Designing a minibinder for an actinomycete carrier domain

How does a small helical protein recognize a surface that mixes greasy side chains with a serine hydroxyl and several negative charges? Covering nonpolar atoms is generally favorable, while polar groups stripped of water need new partners. That is the problem posed by this site on a carrier domain-containing protein from Actinomycetes.

Target sequence: MGLRTATRTGRGADINTDELSPESIQLWLTGLVARHVERPPMEIDRDVPLSEYGLDSVYVLALCADIEDHWGVSVEPTLMWDYPTIAGFGNALLELINESRPVS

Starting binder sequence: SPEISASELFREIMRIFLRFYREIVAAGDEERMRRFRRGAGAFDRLRDAYLAGASLEELLRLARELQAAGPERFGVTEEDLERFRRYLRRHLQ

Folding the sequences together gives this model.
Amino acid sequence: MGLRTATRTGRGADINTDELSPESIQLWLTGLVARHVERPPMEIDRDVPLSEYGLDSVYVLALCADIEDHWGVSVEPTLMWDYPTIAGFGNALLELINESRPVS
Amino acid sequence: SPEISASELFREIMRIFLRFYREIVAAGDEERMRRFRRGAGAFDRLRDAYLAGASLEELLRLARELQAAGPERFGVTEEDLERFRRYLRRHLQ
């Protein structure tokens, strides 16, 4: 759907949230991290702590901003220290996205 | 004085710096972004101290070092730094 519908979904992503899964979130995060560390996505391991890719605190802020812009959720920057891998952070992010959806 | 924990202090500092980052991006000012990144070392020391379990007093000291770095080191405006100073002032007593 069009980008102008971001307010219509409350927050929800530009993807179909009916198909959100830990795997799809992790794939999206892998691509995001790969862009920020300037490596091919195939070199990004979902189980390796992000600190091992040389990310400083400013990269964490950049990741948070991109995540918030893409998914329409608020992300505490410290969350990445609590869940320092794509796999663990992906599960936390999925939970945030699901909490931001309207419930009926 | 307010009862702030080390984790609450660290989270609030991170939120303030996320706001700084977003304002630099919105301005489209690549030179400010380069300066902001060059200032990251003091921020990384605060993060490393937090992750190592540093006391609230030590984290406040490191936060004051961040505040003292000034706009040229972070590439942020004086208004942005004043928001950070106000937060620290509320919690430095």

Every structure and outcome here is computed, and none is measured. Each trial alters the incumbent, meaning the best design so far, and is judged against it. All changes are in the binder, which meets the target through its first two helices.

Trial 1. Binder Y21, in the first helix, lies against target V58, L61, A62 and A65. What does Y21R do?

Prediction: The modelled interaction gets much weaker, and the binder has no reliable placement. These target residues form a nonpolar helical face, which probably suits an aromatic ring far better than a charged side chain.

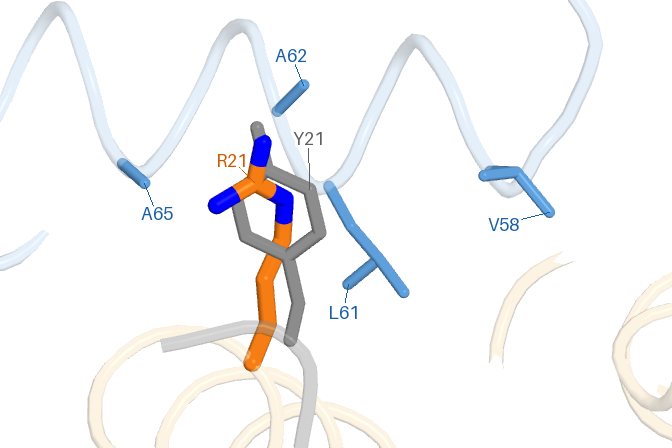
Y21R beside target V58, L61, A62 and A65, with the old side chain gray, the new one orange and target residues blue. Each close-up shows one of several predicted models, with close polar atoms joined by dashes; the text follows the consensus of the predictions, so the two can differ.

Trial 2. In the first helix, L18 contacts target L61, C64, A65 and P77, while A40 in the second grazes target V58. How does L18W+A40M fare?

Prediction: Computed binding is about the same, so neither change is kept. W18 additionally reaches target E68, M40 meets target S57 and V58, and binder R11 pairs with target D82. Losses elsewhere may cancel these gains: binder F10 leaves target T78, and target A65 loses both its contact with Y21 and its backbone hydrogen bond to R22.

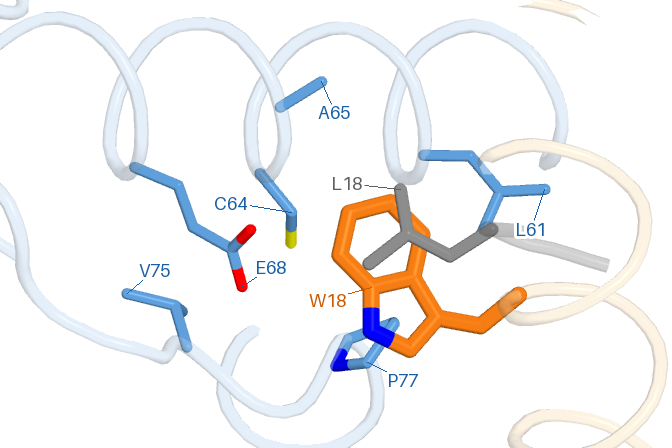
L18W with target L61, C64, A65, E68, V75 and P77.

Trial 3. Binder F43, in the second helix, rests against target S57. What follows from F43W?

Prediction: The variant roughly matches the incumbent in silico and is set aside. Tryptophan only brushes target S57 and V58, so its extra bulk apparently finds little to cover.

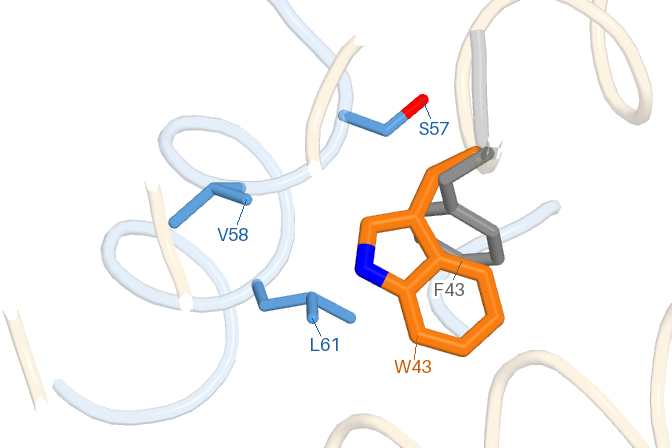
F43W with target S57, V58 and L61.

Trial 4. From the second helix, D44 hydrogen-bonds to both the backbone and the side chain of target S57. What is the effect of D44G?

Prediction: This change is predicted to weaken binding. G44 makes only faint contact with the serine. Losing the hydrogen bonds is the likely cost, and glycine's flexibility may also loosen the helix.

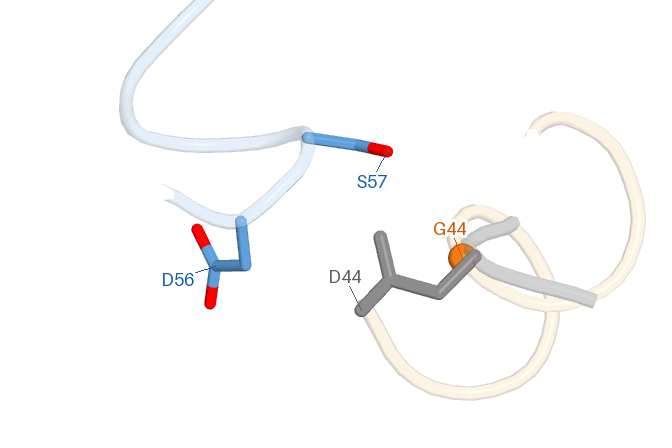
D44G with target D56 and S57.

Trial 5. Binder R37, also in the second helix, leans on target V58, while D44 hydrogen-bonds to target S57. What happens with R37F+D44P?

Prediction: The pair is computed to be highly unfavorable, and no trustworthy complex emerges. Proline cannot reproduce aspartate's hydrogen bonds and tends to disrupt helices, making it the likelier cause, although the effect of R37F is not isolated.

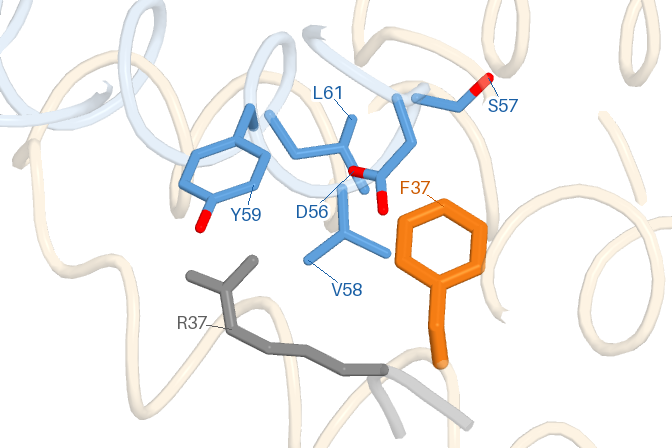
R37F, with the variant overlaid on the incumbent's pose, near target D56, S57, V58, Y59 and L61.

Trial 6. Along the second helix, R37 touches target V58 and R47 lies against target W81. How does R37M+R47E compare?

Prediction: It underperforms severely in silico, leaving the binding geometry uncertain. Arginine can spread its flat, positive tip over a tryptophan ring, whereas glutamate brings negative charge toward an already acidic target. That could explain the loss, but R37M may contribute.

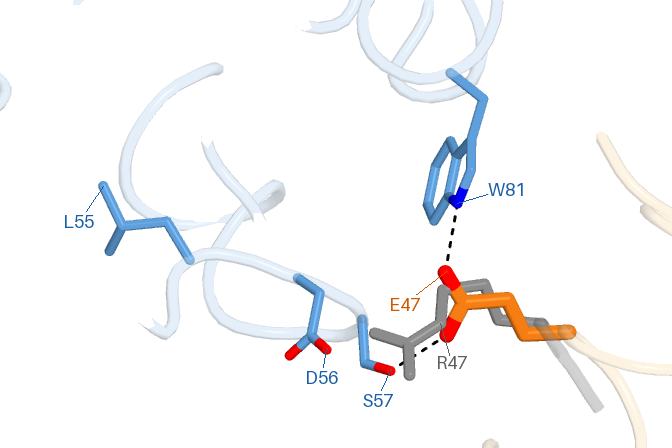
R47E with target L55, D56, S57 and W81.

Trial 7. In the first helix, R15 forms a salt bridge with target E76, and in the second, R47 contacts target W81. What does R15K+R47K do?

Prediction: Modelled binding hardly moves, and the incumbent stays. K15 keeps the salt bridge, K47 still meets the tryptophan, and binder R11 gains its own bridge to target E76. A long, positive side chain seems sufficient at both changed positions.

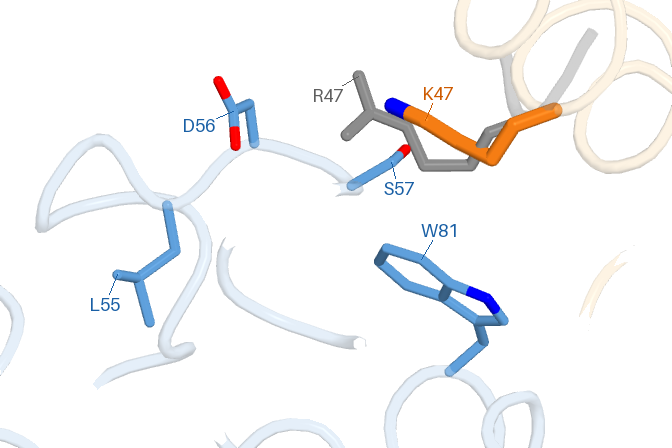
R47K with target L55, D56, S57 and W81.

Trial 8. The ring of binder Y21 covers target V58, L61, A62 and A65. What comes of Y21S?

Prediction: Serine is predicted to diminish binding sharply, and the binder cannot be positioned with confidence. A short, polar side chain probably leaves this hydrophobic patch uncovered, even though it retains a hydroxyl.

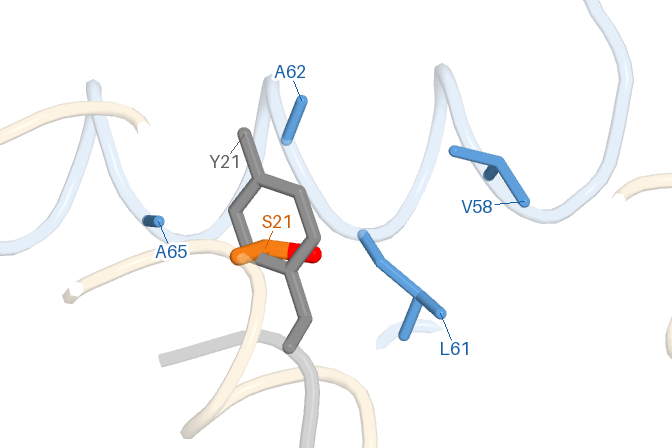
Y21S with target V58, L61, A62 and A65.

Trial 9. M14 in the binder's first helix touches target P77, and F36 in its second contacts target V58 and L61. How does M14E+F36Y fare?

Prediction: The modelled interaction gets far weaker, with no dependable arrangement of the two proteins. Each change puts a polar group, a carboxylate or a hydroxyl, beside nonpolar surface. Either or both may pay a price for shedding water.

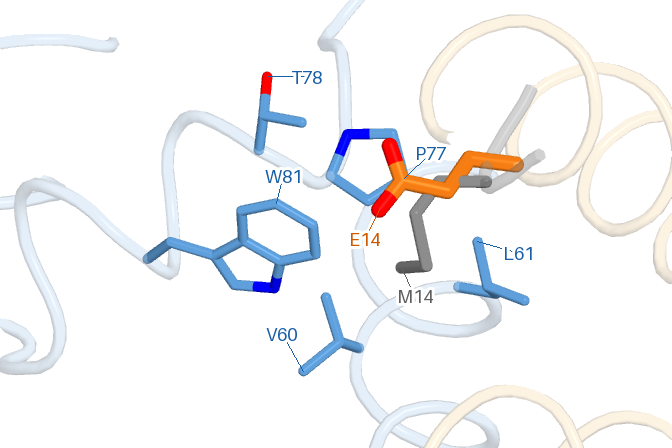
M14E with target V60, L61, P77, T78 and W81.

Trial 10. Binder F36 sits against target V58 and L61. What is the effect of F36K?

Prediction: Lysine is computed to be strongly unfavorable, and its contacts cannot be assigned reliably. A flexible chain ending in a charge is presumably a poor substitute for a ring against valine and leucine.

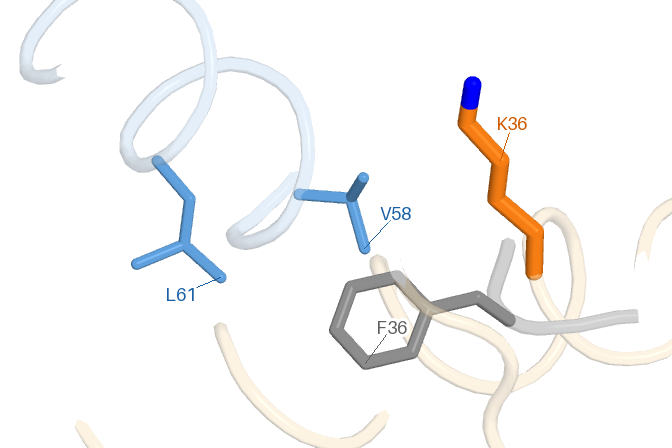
F36K, with the variant overlaid on the incumbent's pose, near target V58 and L61.

Trial 11. Binder M14 touches target P77, and L18, a helical turn away, meets target L61, C64, A65 and P77. What happens with M14F+L18F?

Prediction: Together they are predicted to strengthen binding, and this design becomes the incumbent. F14 spans target S57, L61, P77, T78 and W81, while F18 retains leucine's partners and adds target E68. The rings probably fill the space between the target's helix and neighboring loop more fully, though this trial alone cannot divide the credit.

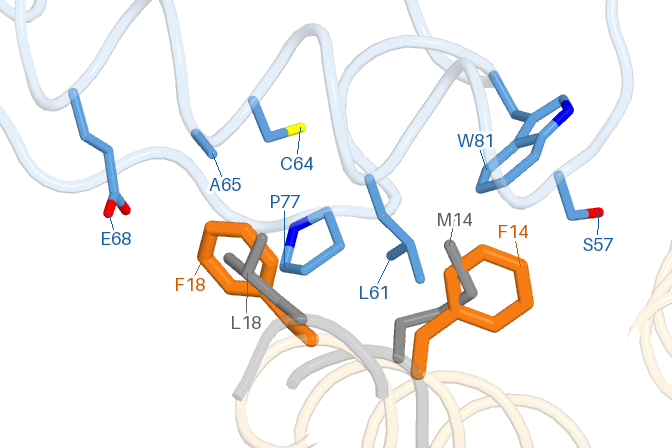
M14F+L18F with target S57, L61, C64, A65, E68, P77 and W81.

Trial 12. In the new incumbent, binder A40 rests on target V58. What does A40M do by itself?

Prediction: Expected binding is essentially unchanged, so alanine stays. Methionine contacts the same valine. Binder F14 trades target T78 for V60, and F18 loses target P77, suggesting that the longer side chain rearranges the packing without improving it.

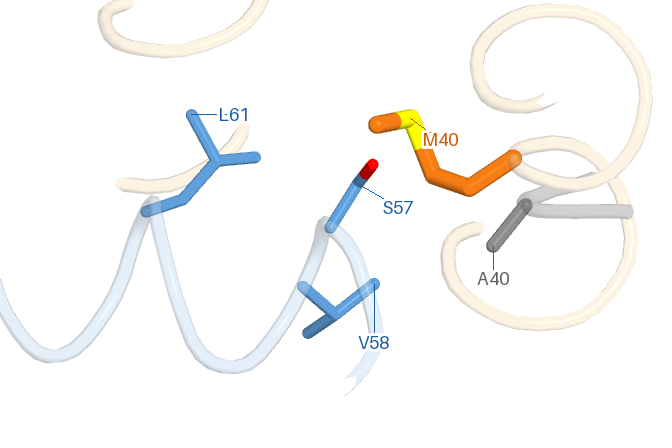
A40M with target S57, V58 and L61.

Trial 13. Binder F18 contacts target L61, C64, A65, E68 and P77, whereas binder E23, in the same helix, has no consistent target partner. How does F18A+E23R compare?

Prediction: It underperforms by a wide margin in silico. A18 reaches only target P77. Binder R22 loses its packing against target A65 and its salt bridge to D69, and F10 leaves target T78, although F14 gains target V60. A gap left by the ring is the likeliest cause, but an effect of E23R cannot be excluded.

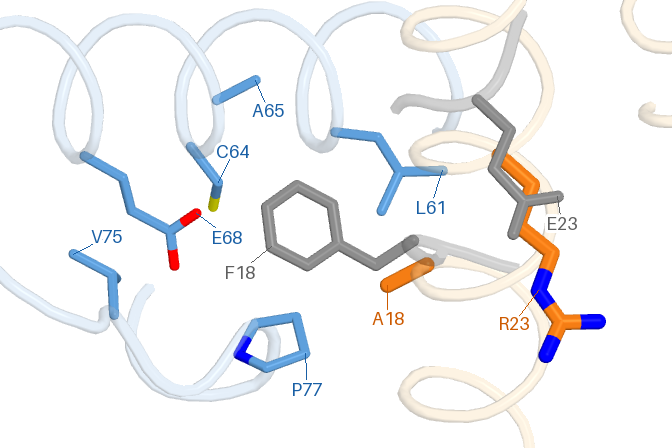
F18A+E23R with target L61, C64, A65, E68, V75 and P77.

Trial 14. Binder Y21 still lies across target V58, L61, A62 and A65. What follows from Y21N?

Prediction: Asparagine is predicted to weaken binding greatly, and no convincing bound structure results. Arginine, serine and asparagine differ in size and charge yet fare alike, which points to a need for tyrosine's broad, largely nonpolar ring.

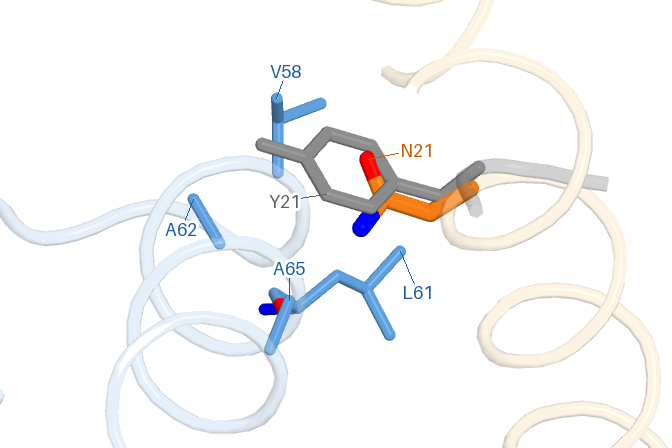
Y21N with target V58, L61, A62 and A65.

Trial 15. Binder D44 hydrogen-bonds to target S57 and, in this incumbent, also touches the like-charged target D56. What comes of D44W?

Prediction: The modelled interaction gets much weaker. Tryptophan contacts target S57, V58 and W81, and binder R47 gains a hydrogen bond to the backbone of target D56. However, aspartate's hydrogen bonds disappear, Y21 loses target A65, and F43 loses target S57. Added bulk apparently cannot replace a specific polar match, and it may displace its neighbors.

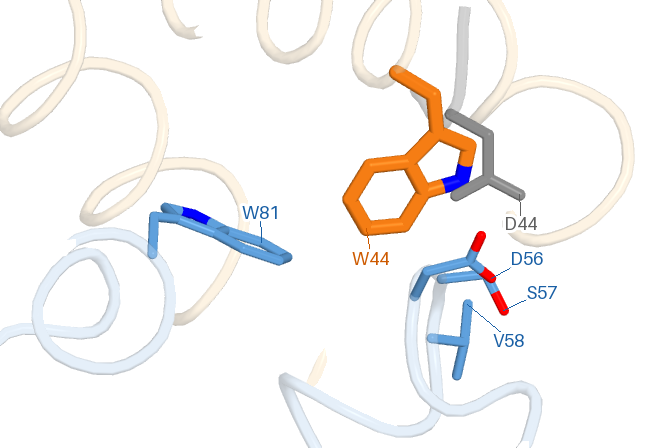
D44W with target D56, S57, V58 and W81.

Trial 16. The carboxylate of binder D44 bonds to target S57 while sitting close to target D56. How does D44Q fare?

Prediction: The change is computed to be unfavorable. Glutamine only skims those residues, while binder F14 picks up target V60. Removing the charge repulsion does not seem to repay the lost hydrogen bonds, which probably depend on aspartate's length and geometry.

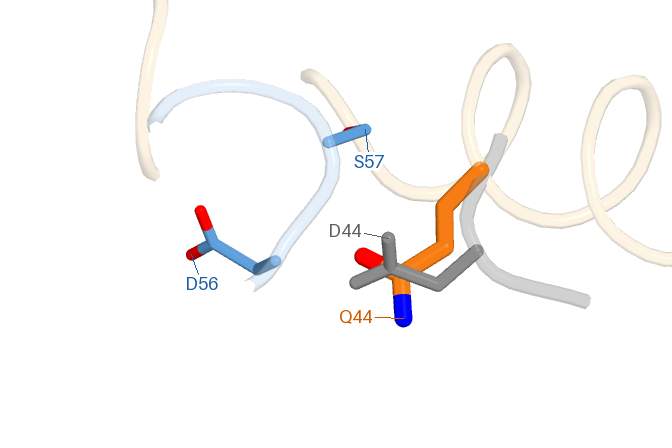
D44Q with target D56 and S57.

Trial 17. Binder F14 touches target S57, L61, P77, T78 and W81. What does the reversion F14M do?

Prediction: The two designs are about level in silico, so F14 stays. Methionine contacts only target P77 and T78, showing that a wider footprint need not mean stronger predicted binding. Because F18 remains, the result suggests that L18F supplies most of the gain in trial 11.

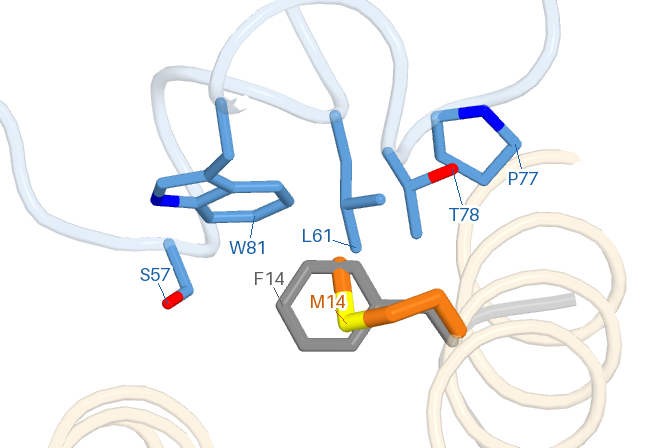
F14M with target S57, L61, P77, T78 and W81.

Trial 18. Binder F43 lies against target S57. What is the effect of F43L?

Prediction: Leucine is predicted to boost binding, and the variant becomes the incumbent. L43 still meets the serine, binder R15 gains contact with target P77, and F14 loses target W81. These contacts do not clearly explain the gain. Leucine's smaller size or its preference for helices might help.

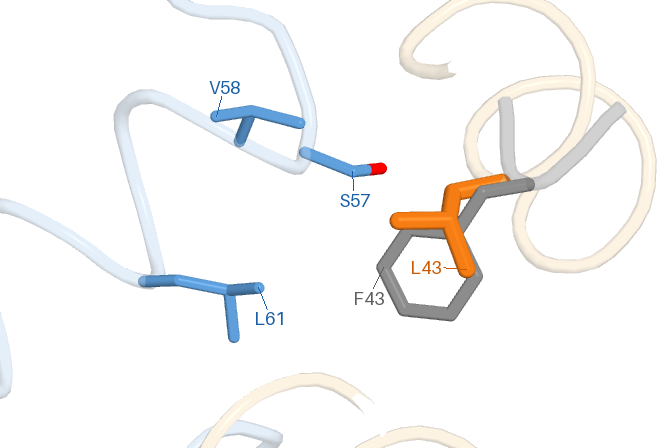
F43L with target S57, V58 and L61.

The best design overall carries M14F+L18F+F43L. It far outperforms the starting binder in silico, and its interface is predicted with confidence.

Final binder sequence: SPEISASELFREIFRIFFRFYREIVAAGDEERMRRFRRGAGALDRLRDAYLAGASLEELLRLARELQAAGPERFGVTEEDLERFRRYLRRHLQ

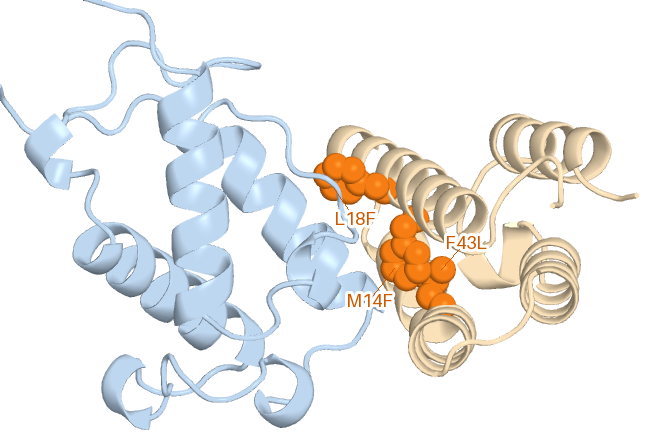
The whole final complex, with the target pale blue, the binder pale orange and the side chains of M14F+L18F+F43L as orange spheres.

For this target, the predictions favor a hydrophobic center built from binder F18, Y21 and F36, covering the target helix from V58 to A65 and reaching target P77. Phenylalanine appears to fit best among the residues tried at binder position 18. Position 14 accepts methionine or phenylalanine, position 43 prefers leucine to phenylalanine, and enlarging A40 to methionine brings no benefit.

Around that center, they favor aspartate at binder position 44 to hydrogen-bond with target S57, despite the nearby negative charge. Arginine or lysine serves at positions 15 and 47, facing target E76 and W81 respectively. Binder R22 bridges to target E68 and D69, though no trial tests a replacement. The predictions argue against trading the central rings for small or charged side chains and against giving up D44. Less certainly, since the evidence comes from paired changes, they also discourage glutamate at binder positions 14 and 47, tyrosine at 36, and proline within the second helix.